User: What is the target, and where does the nanobody sit on it?

Target sequence: MHTETPASCPLCQPQDETLIWHDEQFRVIAVDDPAYPGFTRVIWNAHAAEMTDLPPAARAHLMQAVWTVEQALRDTLQPHKINLASLGNMVPHLHWHLIPRWQDDLHFPDPVWAAPKHDPARHVIWHDSRLKAIRARLPECHAHIRSALALR

Starting nanobody (VHH): EVQLVESGGGLVQAGGSLRLSCAASGRTSSINAIGWFRQAPGKERTFVARIYSRTGITYYADSVKGRFTISRDNAKNTVYLQMNSLKPEDTAIYYCAARDKRSGSIDYNYWGQGTQVTVSS

Backbone model:
Amino acid sequence: MHTETPASCPLCQPQDETLIWHDEQFRVIAVDDPAYPGFTRVIWNAHAAEMTDLPPAARAHLMQAVWTVEQALRDTLQPHKINLASLGNMVPHLHWHLIPRWQDDLHFPDPVWAAPKHDPARHVIWHDSRLKAIRARLPECHAHIRSALALR
Amino acid sequence: EVQLVESGGGLVQAGGSLRLSCAASGRTSSINAIGWFRQAPGKERTFVARIYSRTGITYYADSVKGRFTISRDNAKNTVYLQMNSLKPEDTAIYYCAARDKRSGSIDYNYWGQGTQVTVSS
């Protein structure tokens, strides 16, 4: 196999990523989703489809990075829950989604890919009160992620 | 359930230094961040500095970066604000505040009574 980096893989050939952290093995990006501030991905740099395609030490290294990012999100944004998901049906290149969740977000308690809740009172609270405050904290959150990963 | 008591305020000439203390008591195990805020007369309260309990990582308002240092002594449940190169515009009531990780909010749950800092020209 001559393609260690498939030409059609958007994570091997990234475009316009908002980079928080990178090193030789993985990178951390901010996902631009206006409804889900703090949505973050940890992306393994090499093209691998599944966690078990990695050697055990690499699996441990990647998961420790994921947990470090999760803790930083919790410390800085105080979500009611973090959703962790690998998924990958659309892009079979190993990446972890970290999604801060609040009880008044658009889908709670459902996954963010479900049909959104149609609750006008919830949507007013979410948009008018919480979203603005969380977005204002994102620069500090991203700096915290960088510091926490550097301290490993 | 958490009480915060500030001390160390006073009158100081411009260019001088002060160290504020914030002693925390009560059920402090759920506190994930402690911060300093200040309120000048007739103005809204503004953020000064914050320290995260688990990591010790700090964050500062741009107006104080390089002059102020937040630190902690976990054995004494005390957070400090070292204020150097003080300017008249630093004159304010300084408040200590603590955030409870259980609240699900980035807002601060507990507030002290404040300590006055006056910087004379």
């Amino acid at each position: 196999m001559h393609t260690e980096t498939p030409a059609s893989c958007p994570l091997c050939q990234p475009q316009d990523e908002t980079l928080i952290w990178h090193d030789e093995q993985f990178r951390v990006i901010a996902v631009d989703d206006p409804a889900y501030p703090g949505f973050t991905r940890v992306i393994w740099n090499a093209h691998a489809a599944e966690m078990t395609d990695l050697p055990p030490a690499a699996r441990a290294h990647l998961m420790q990075a994921v947990w470090t990012v999760e803790q930083a999100l919790r410390d800085t944004l105080q979500p009611h829950k973090i959703n962790l998901a690998s998924l990958g049906n659309m892009v079979p290149h190993l990446h972890w989604h970290l999604i801060p969740r609040w009880q008044d977000d658009l889908h709670f308690p459902d996954p963010v890919w479900a049909a959104p809740k149609h609750d006008p009172a919830r949507h007013v609270i979410w948009h008018d009160s919480r979203l603005k405050a969380i977005r204002a904290r994102l620069p500090e959150c991203h700096a915290h992620i960088r510091s926490a990963l550097a301290l490993r | 359930e958490v009480q915060l008591v500030e001390s160390g305020g006073g009158l100081v000439q411009a260019g001088g230094s002060l160290r504020l203390s914030c002693a925390a008591s009560g059920r402090t195990s759920s506190i994930n961040a402690i911060g300093w805020f200040r309120q000048a007369p007739g103005k809204e309260r503004t953020f000064v500095a914050r320290i995260y309990s688990r990591t010790g990582i700090t964050y500062y308002a741009d107006s104080v970066k390089g002059r102020f240092t937040i630190s902690r002594d976990n054995a004494k449940n005390t957070v400090y604000l070292q204020m150097n190169s003080l300017k008249p515009e630093d004159t304010a009531i300084y408040y200590c505040a603590a955030r409870d990780k259980r609240s699900g909010s980035i807002d601060y749950n507990y507030w002290g009574q404040g300590t006055q800092v006056t910087v004379s020209s």

Expert: The target is a HIT domain-containing protein from Burkholderiales. The site is mostly helical, drawing on target residues from Q71 to L77 and from R130 to L151, plus loop residues Q78 and W102 and strand residue H80. Numbering runs sequentially along each chain, without an antibody scheme. All structures and binding outcomes here are computed, and none comes from a measurement.

User: What does R99I do in the binder's CDR3?

Expert: R99I is predicted to boost binding greatly. The arginine hydrogen-bonds to the backbone of target D75 and rests against Q78, but lies near the positive R137. Isoleucine only grazes Q78, while binder N32 gains packing on Q78 and binder Y59 gains hydrogen bonds to target H144. Relief of charge repulsion may outweigh the lost contacts. This variant becomes the working design.

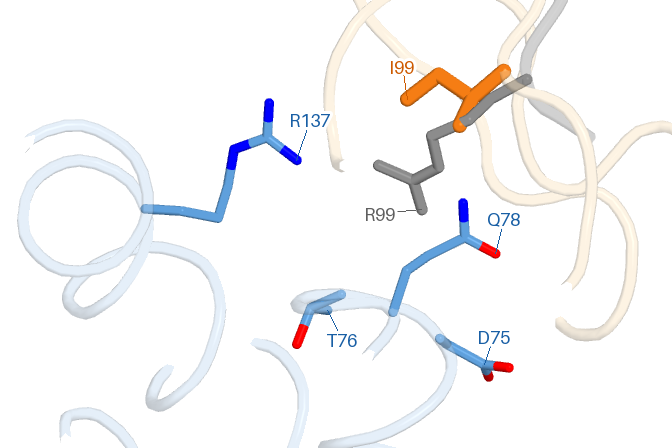
R99I is shown with the old side chain in gray, the new one in orange, and target D75, T76, Q78 and R137 in blue. These views use one predicted model apiece and draw its polar contacts as dashes; some don't hold up in repeat predictions, and the text doesn't count them.

User: What about R54Y in CDR2?

Expert: Predicted binding is weaker with R54Y. Both side chains lie against target Q71, but tyrosine cannot keep the salt bridge to D75. That loss probably matters more than the packing binder I57 gains on target A148 and L151. R54 stays.

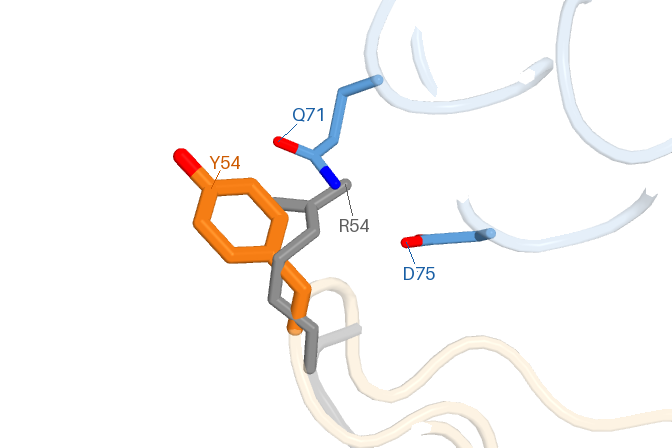
R54Y is shown beside target Q71 and D75.

User: And I57P, in the same loop?

Expert: I57P is predicted to weaken binding sharply. Proline touches target H144 as isoleucine does, so the local contacts explain little. Its ring restricts the backbone and removes an amide hydrogen, which may distort CDR2. The working design keeps I57.

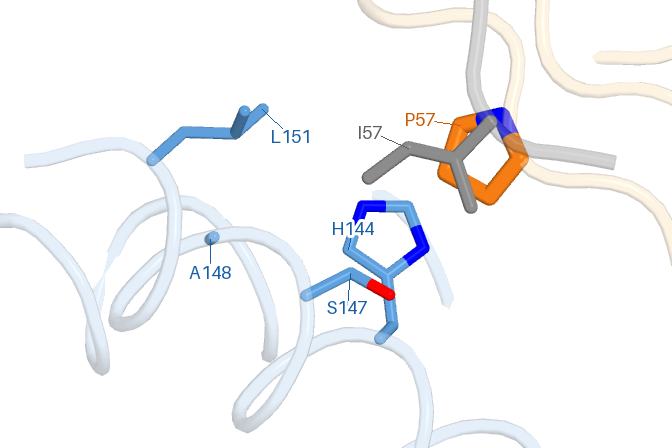
I57P is shown with target H144, S147, A148 and L151.

User: How does I106N in CDR3 fare?

Expert: Predicted binding is greatly reduced by I106N. Isoleucine nestles among target L77, A133 and R137, whereas the variant cannot be placed reliably on the target. A polar amide probably suits this largely nonpolar patch poorly, and the change is dropped.

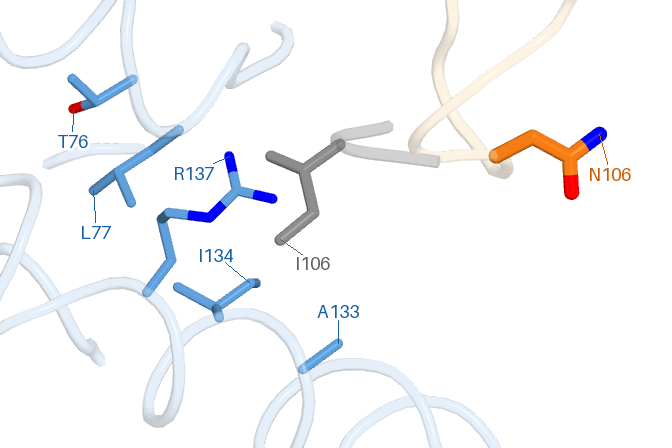
I106N is overlaid on the working design's pose, near target L77, A133, I134 and R137.

User: What happens next door with S105K?

Expert: S105K makes predicted binding much weaker. The backbone hydrogen bond to target Q78 survives, but binder S103 loses its bond to Q78, and binder G104 its bond to target R130. A positive charge near R130 may be unfavorable, though the contacts do not establish that. S105 remains.

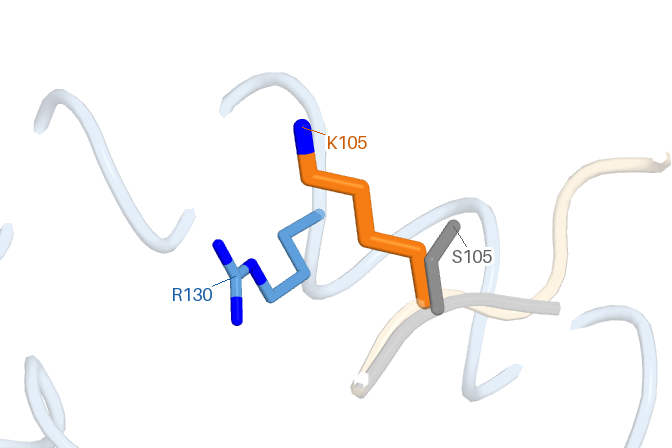
S105K is shown with target R130.

User: What does R50Y do in CDR2?

Expert: R50Y is predicted to diminish binding. Arginine forms a salt bridge with target E140, despite lying near R137. Tyrosine touches and hydrogen-bonds to E140, but binder Y59 loses its packing and hydrogen bonds with target H144. Those losses and the missing charge pair seem to outweigh any relief of repulsion, so R50 stays.

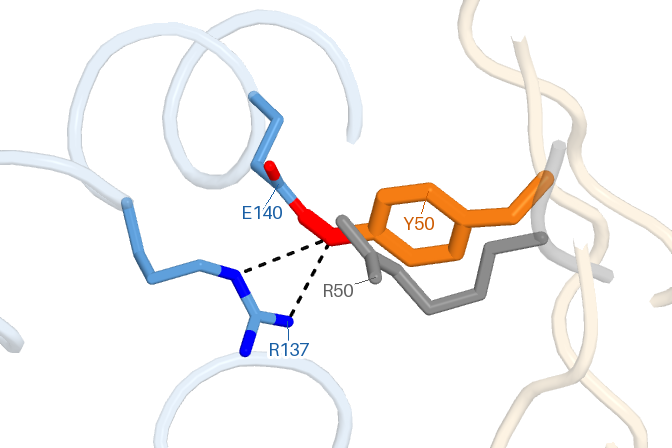
R50Y is shown beside target R137 and E140.

User: And Y52L?

Expert: With Y52L, predicted binding is far weaker. This CDR2 tyrosine lies against target D75, T76, E140 and H144 and hydrogen-bonds to E140, bridging both helical stretches. Leucine yields no dependable bound arrangement, plausibly because it lacks both the broad ring and the hydroxyl. Y52 is kept.

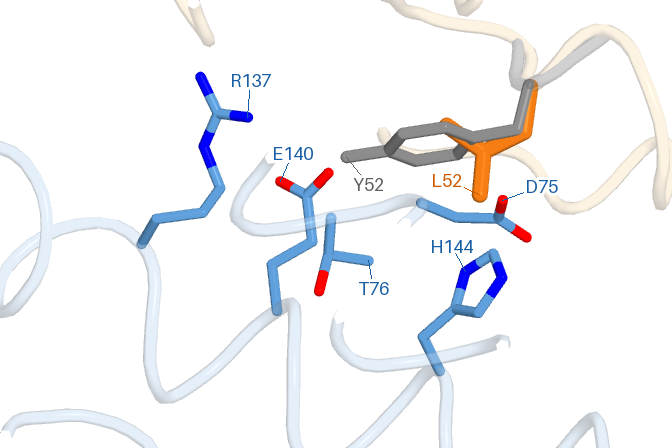
Y52L is overlaid on the working design's pose, among target D75, T76, E140 and H144.

User: What about Y52R?

Expert: Y52R is also predicted to weaken binding greatly, and its placement is again uncertain. Arginine could in principle pair with target D75 or E140, but a flexible, charged chain apparently cannot replace the ring's fit between them. The tyrosine stays.

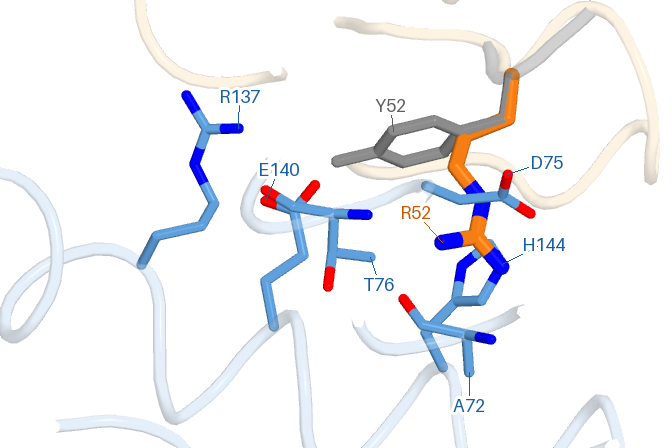
Y52R is overlaid on the working design's pose, among target D75, T76, R137, E140 and H144.

User: Back in CDR3, what does I106D do?

Expert: Predicted binding is sharply reduced with I106D. In place of isoleucine's packing on target L77, A133 and R137, no trustworthy pose emerges. Although R137 offers an opposite charge, this result and the asparagine's suggest that the patch needs nonpolar bulk. I106 is retained.

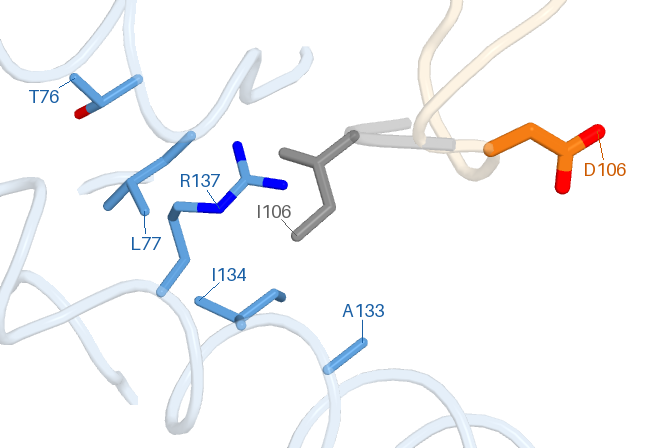
I106D is overlaid on the working design's pose, near target L77, A133, I134 and R137.

User: How about D100Q?

Expert: Predicted binding is improved by D100Q. Either residue hydrogen-bonds to target Q78 through its backbone, and binder I106 gains packing on Q78. The benefit may be indirect, perhaps because removing the aspartate alters how CDR3 settles. The working design now carries R99I and D100Q.

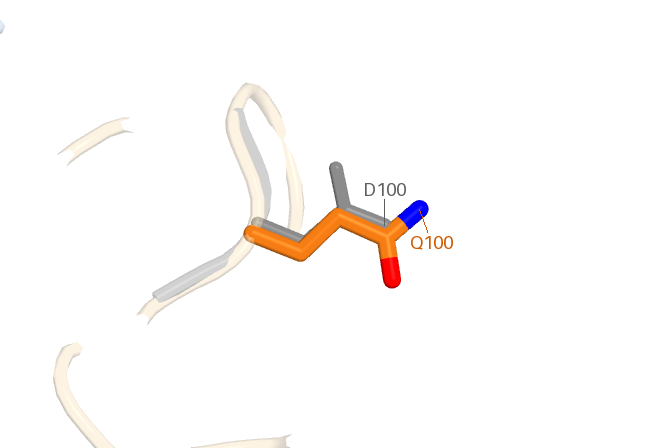
D100Q is shown with no target residue close enough to draw.

User: What does I57N do on that background?

Expert: I57N is predicted to weaken binding. Isoleucine lies against target H144 and S147, while asparagine keeps only H144. Hydrogen bonds from binder Y59 to target H144 and from binder Y52 to target R137 also disappear. Isoleucine may help seat these neighbors, and it stays.

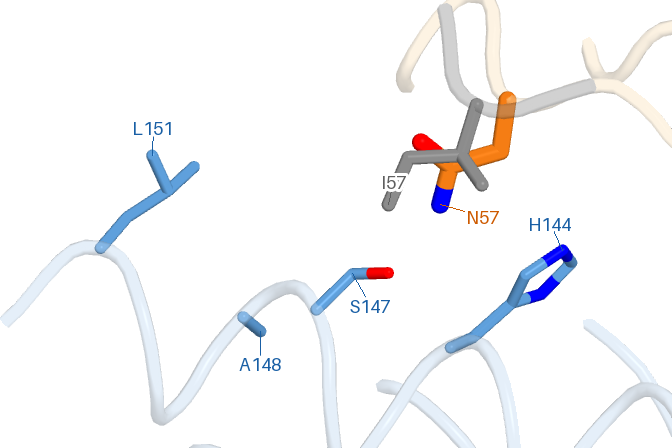
I57N is shown with target H144, S147, A148 and L151.

User: And Q100L?

Expert: Predicted binding is essentially unchanged by Q100L. The backbone bond to target Q78 persists, although binder N32 loses packing on Q78 and binder G104 its bond to target R130. Leucine doing about as well suggests that the earlier gain comes from removing aspartate. The working design keeps Q100.

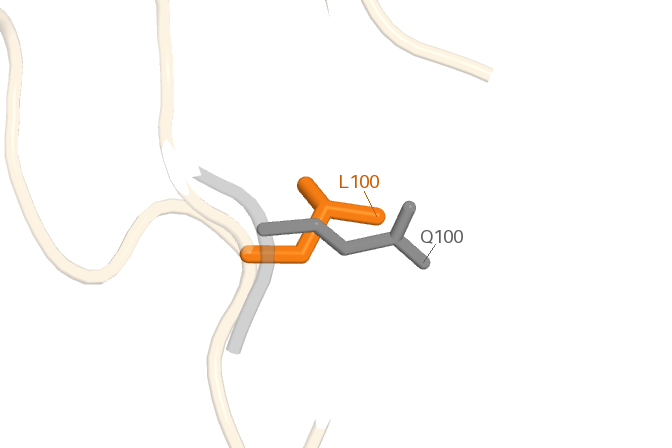
Q100L is shown with no target residue within drawing range.

User: What happens with T55L in CDR2?

Expert: T55L is predicted to strengthen binding. Threonine only brushes target D75 and H144, whereas leucine reaches A148 and L151. Covering that nonpolar helix surface probably explains the gain, even though binder N32 loses its packing on target Q78. The change joins the working design.

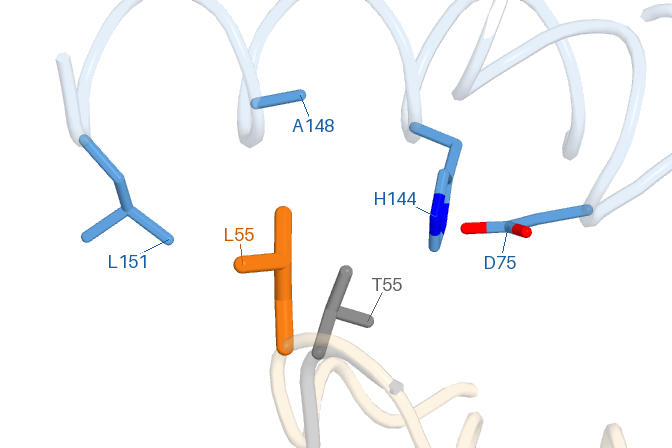
T55L is shown with target D75, H144, A148 and L151.

User: What about G104R in CDR3?

Expert: G104R leaves predicted binding about the same. Glycine's backbone hydrogen bonds to target W102 and R130 give way to arginine resting on H80, and binder I106 loses contact with target Q78. The gain and losses may roughly cancel. G104 stays.

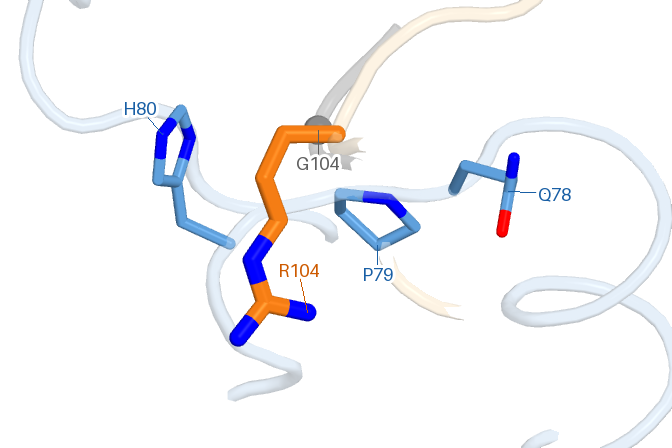
G104R is shown beside target Q78, P79 and H80.

User: How does S105Y fare?

Expert: Predicted binding is effectively unchanged with S105Y. The backbone bond to target Q78 holds, binder S103 trades its Q78 bond for contact with target H80, and binder N32 and R54 gain packing. Since a bulky ring is tolerated, lysine's penalty more likely reflects charge than size. The change is not carried forward.

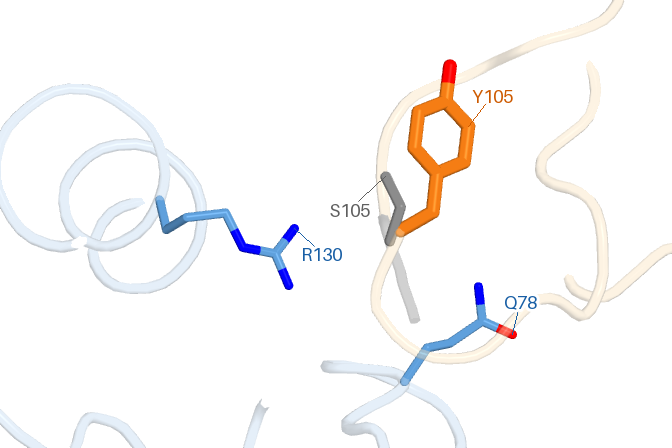
S105Y is shown with target Q78 and R130.

User: And I106F?

Expert: With I106F, predicted binding holds about level. Phenylalanine keeps the contacts with target L77, A133 and R137 and exchanges Q78 for I134, while nearby hydrogen bonds to Q78 rearrange. Set beside asparagine and aspartate, this suggests that hydrophobic character matters more here than exact shape. I106 remains.

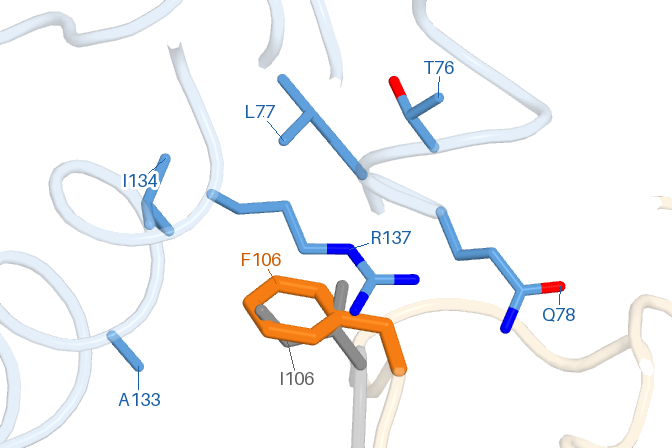
I106F is shown among target L77, Q78, A133, I134 and R137.

User: Which design comes out best overall?

Expert: The working design with T55L, R99I and D100Q does. Its predicted binding is much stronger than the starting nanobody's, and its interface is modelled with confidence.

Final sequence: EVQLVESGGGLVQAGGSLRLSCAASGRTSSINAIGWFRQAPGKERTFVARIYSRLGITYYADSVKGRFTISRDNAKNTVYLQMNSLKPEDTAIYYCAAIQKRSGSIDYNYWGQGTQVTVSS

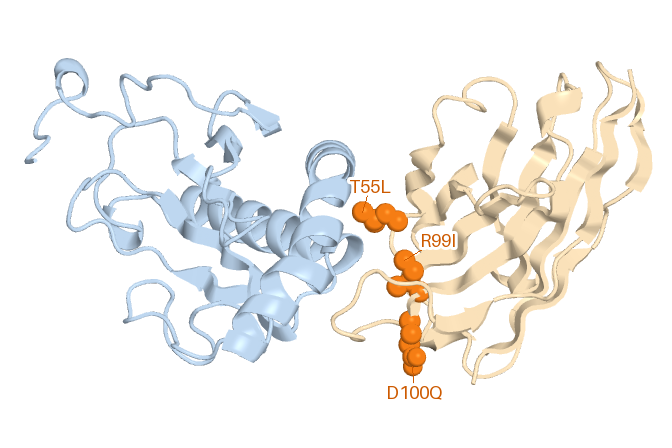
The final complex is shown with the target in pale blue, the binder in pale orange, and the side chains changed by T55L, R99I and D100Q as orange spheres.

User: What does this target want from a binder?

Expert: In CDR2, the predictions favor tyrosine at binder position 52, spanning target D75, T76 and H144 and hydrogen-bonding to E140. Arginines at 50 and 54 flank it, pairing with target E140 and D75 respectively. Nonpolar side chains at 55 and 57 cover the target helix from H144 to L151, with binder Y59 also engaging H144.

In CDR3, they favor a hydrophobic residue at 106, either isoleucine or phenylalanine, against target L77, A133 and R137, along with a loop backbone that hydrogen-bonds to Q78. Uncharged residues do better at 99 and 100: isoleucine at the first, and glutamine or leucine at the second. Arginine at 104 and tyrosine at 105 are tolerated without clear gain.

The predictions disfavor leucine or arginine at 52, asparagine or aspartate at 106, proline or asparagine at 57, lysine at 105, and trading either salt bridge for tyrosine. Positive charge appears useful where it meets a target carboxylate, and can be costly where it approaches R130 or R137 without such a partner.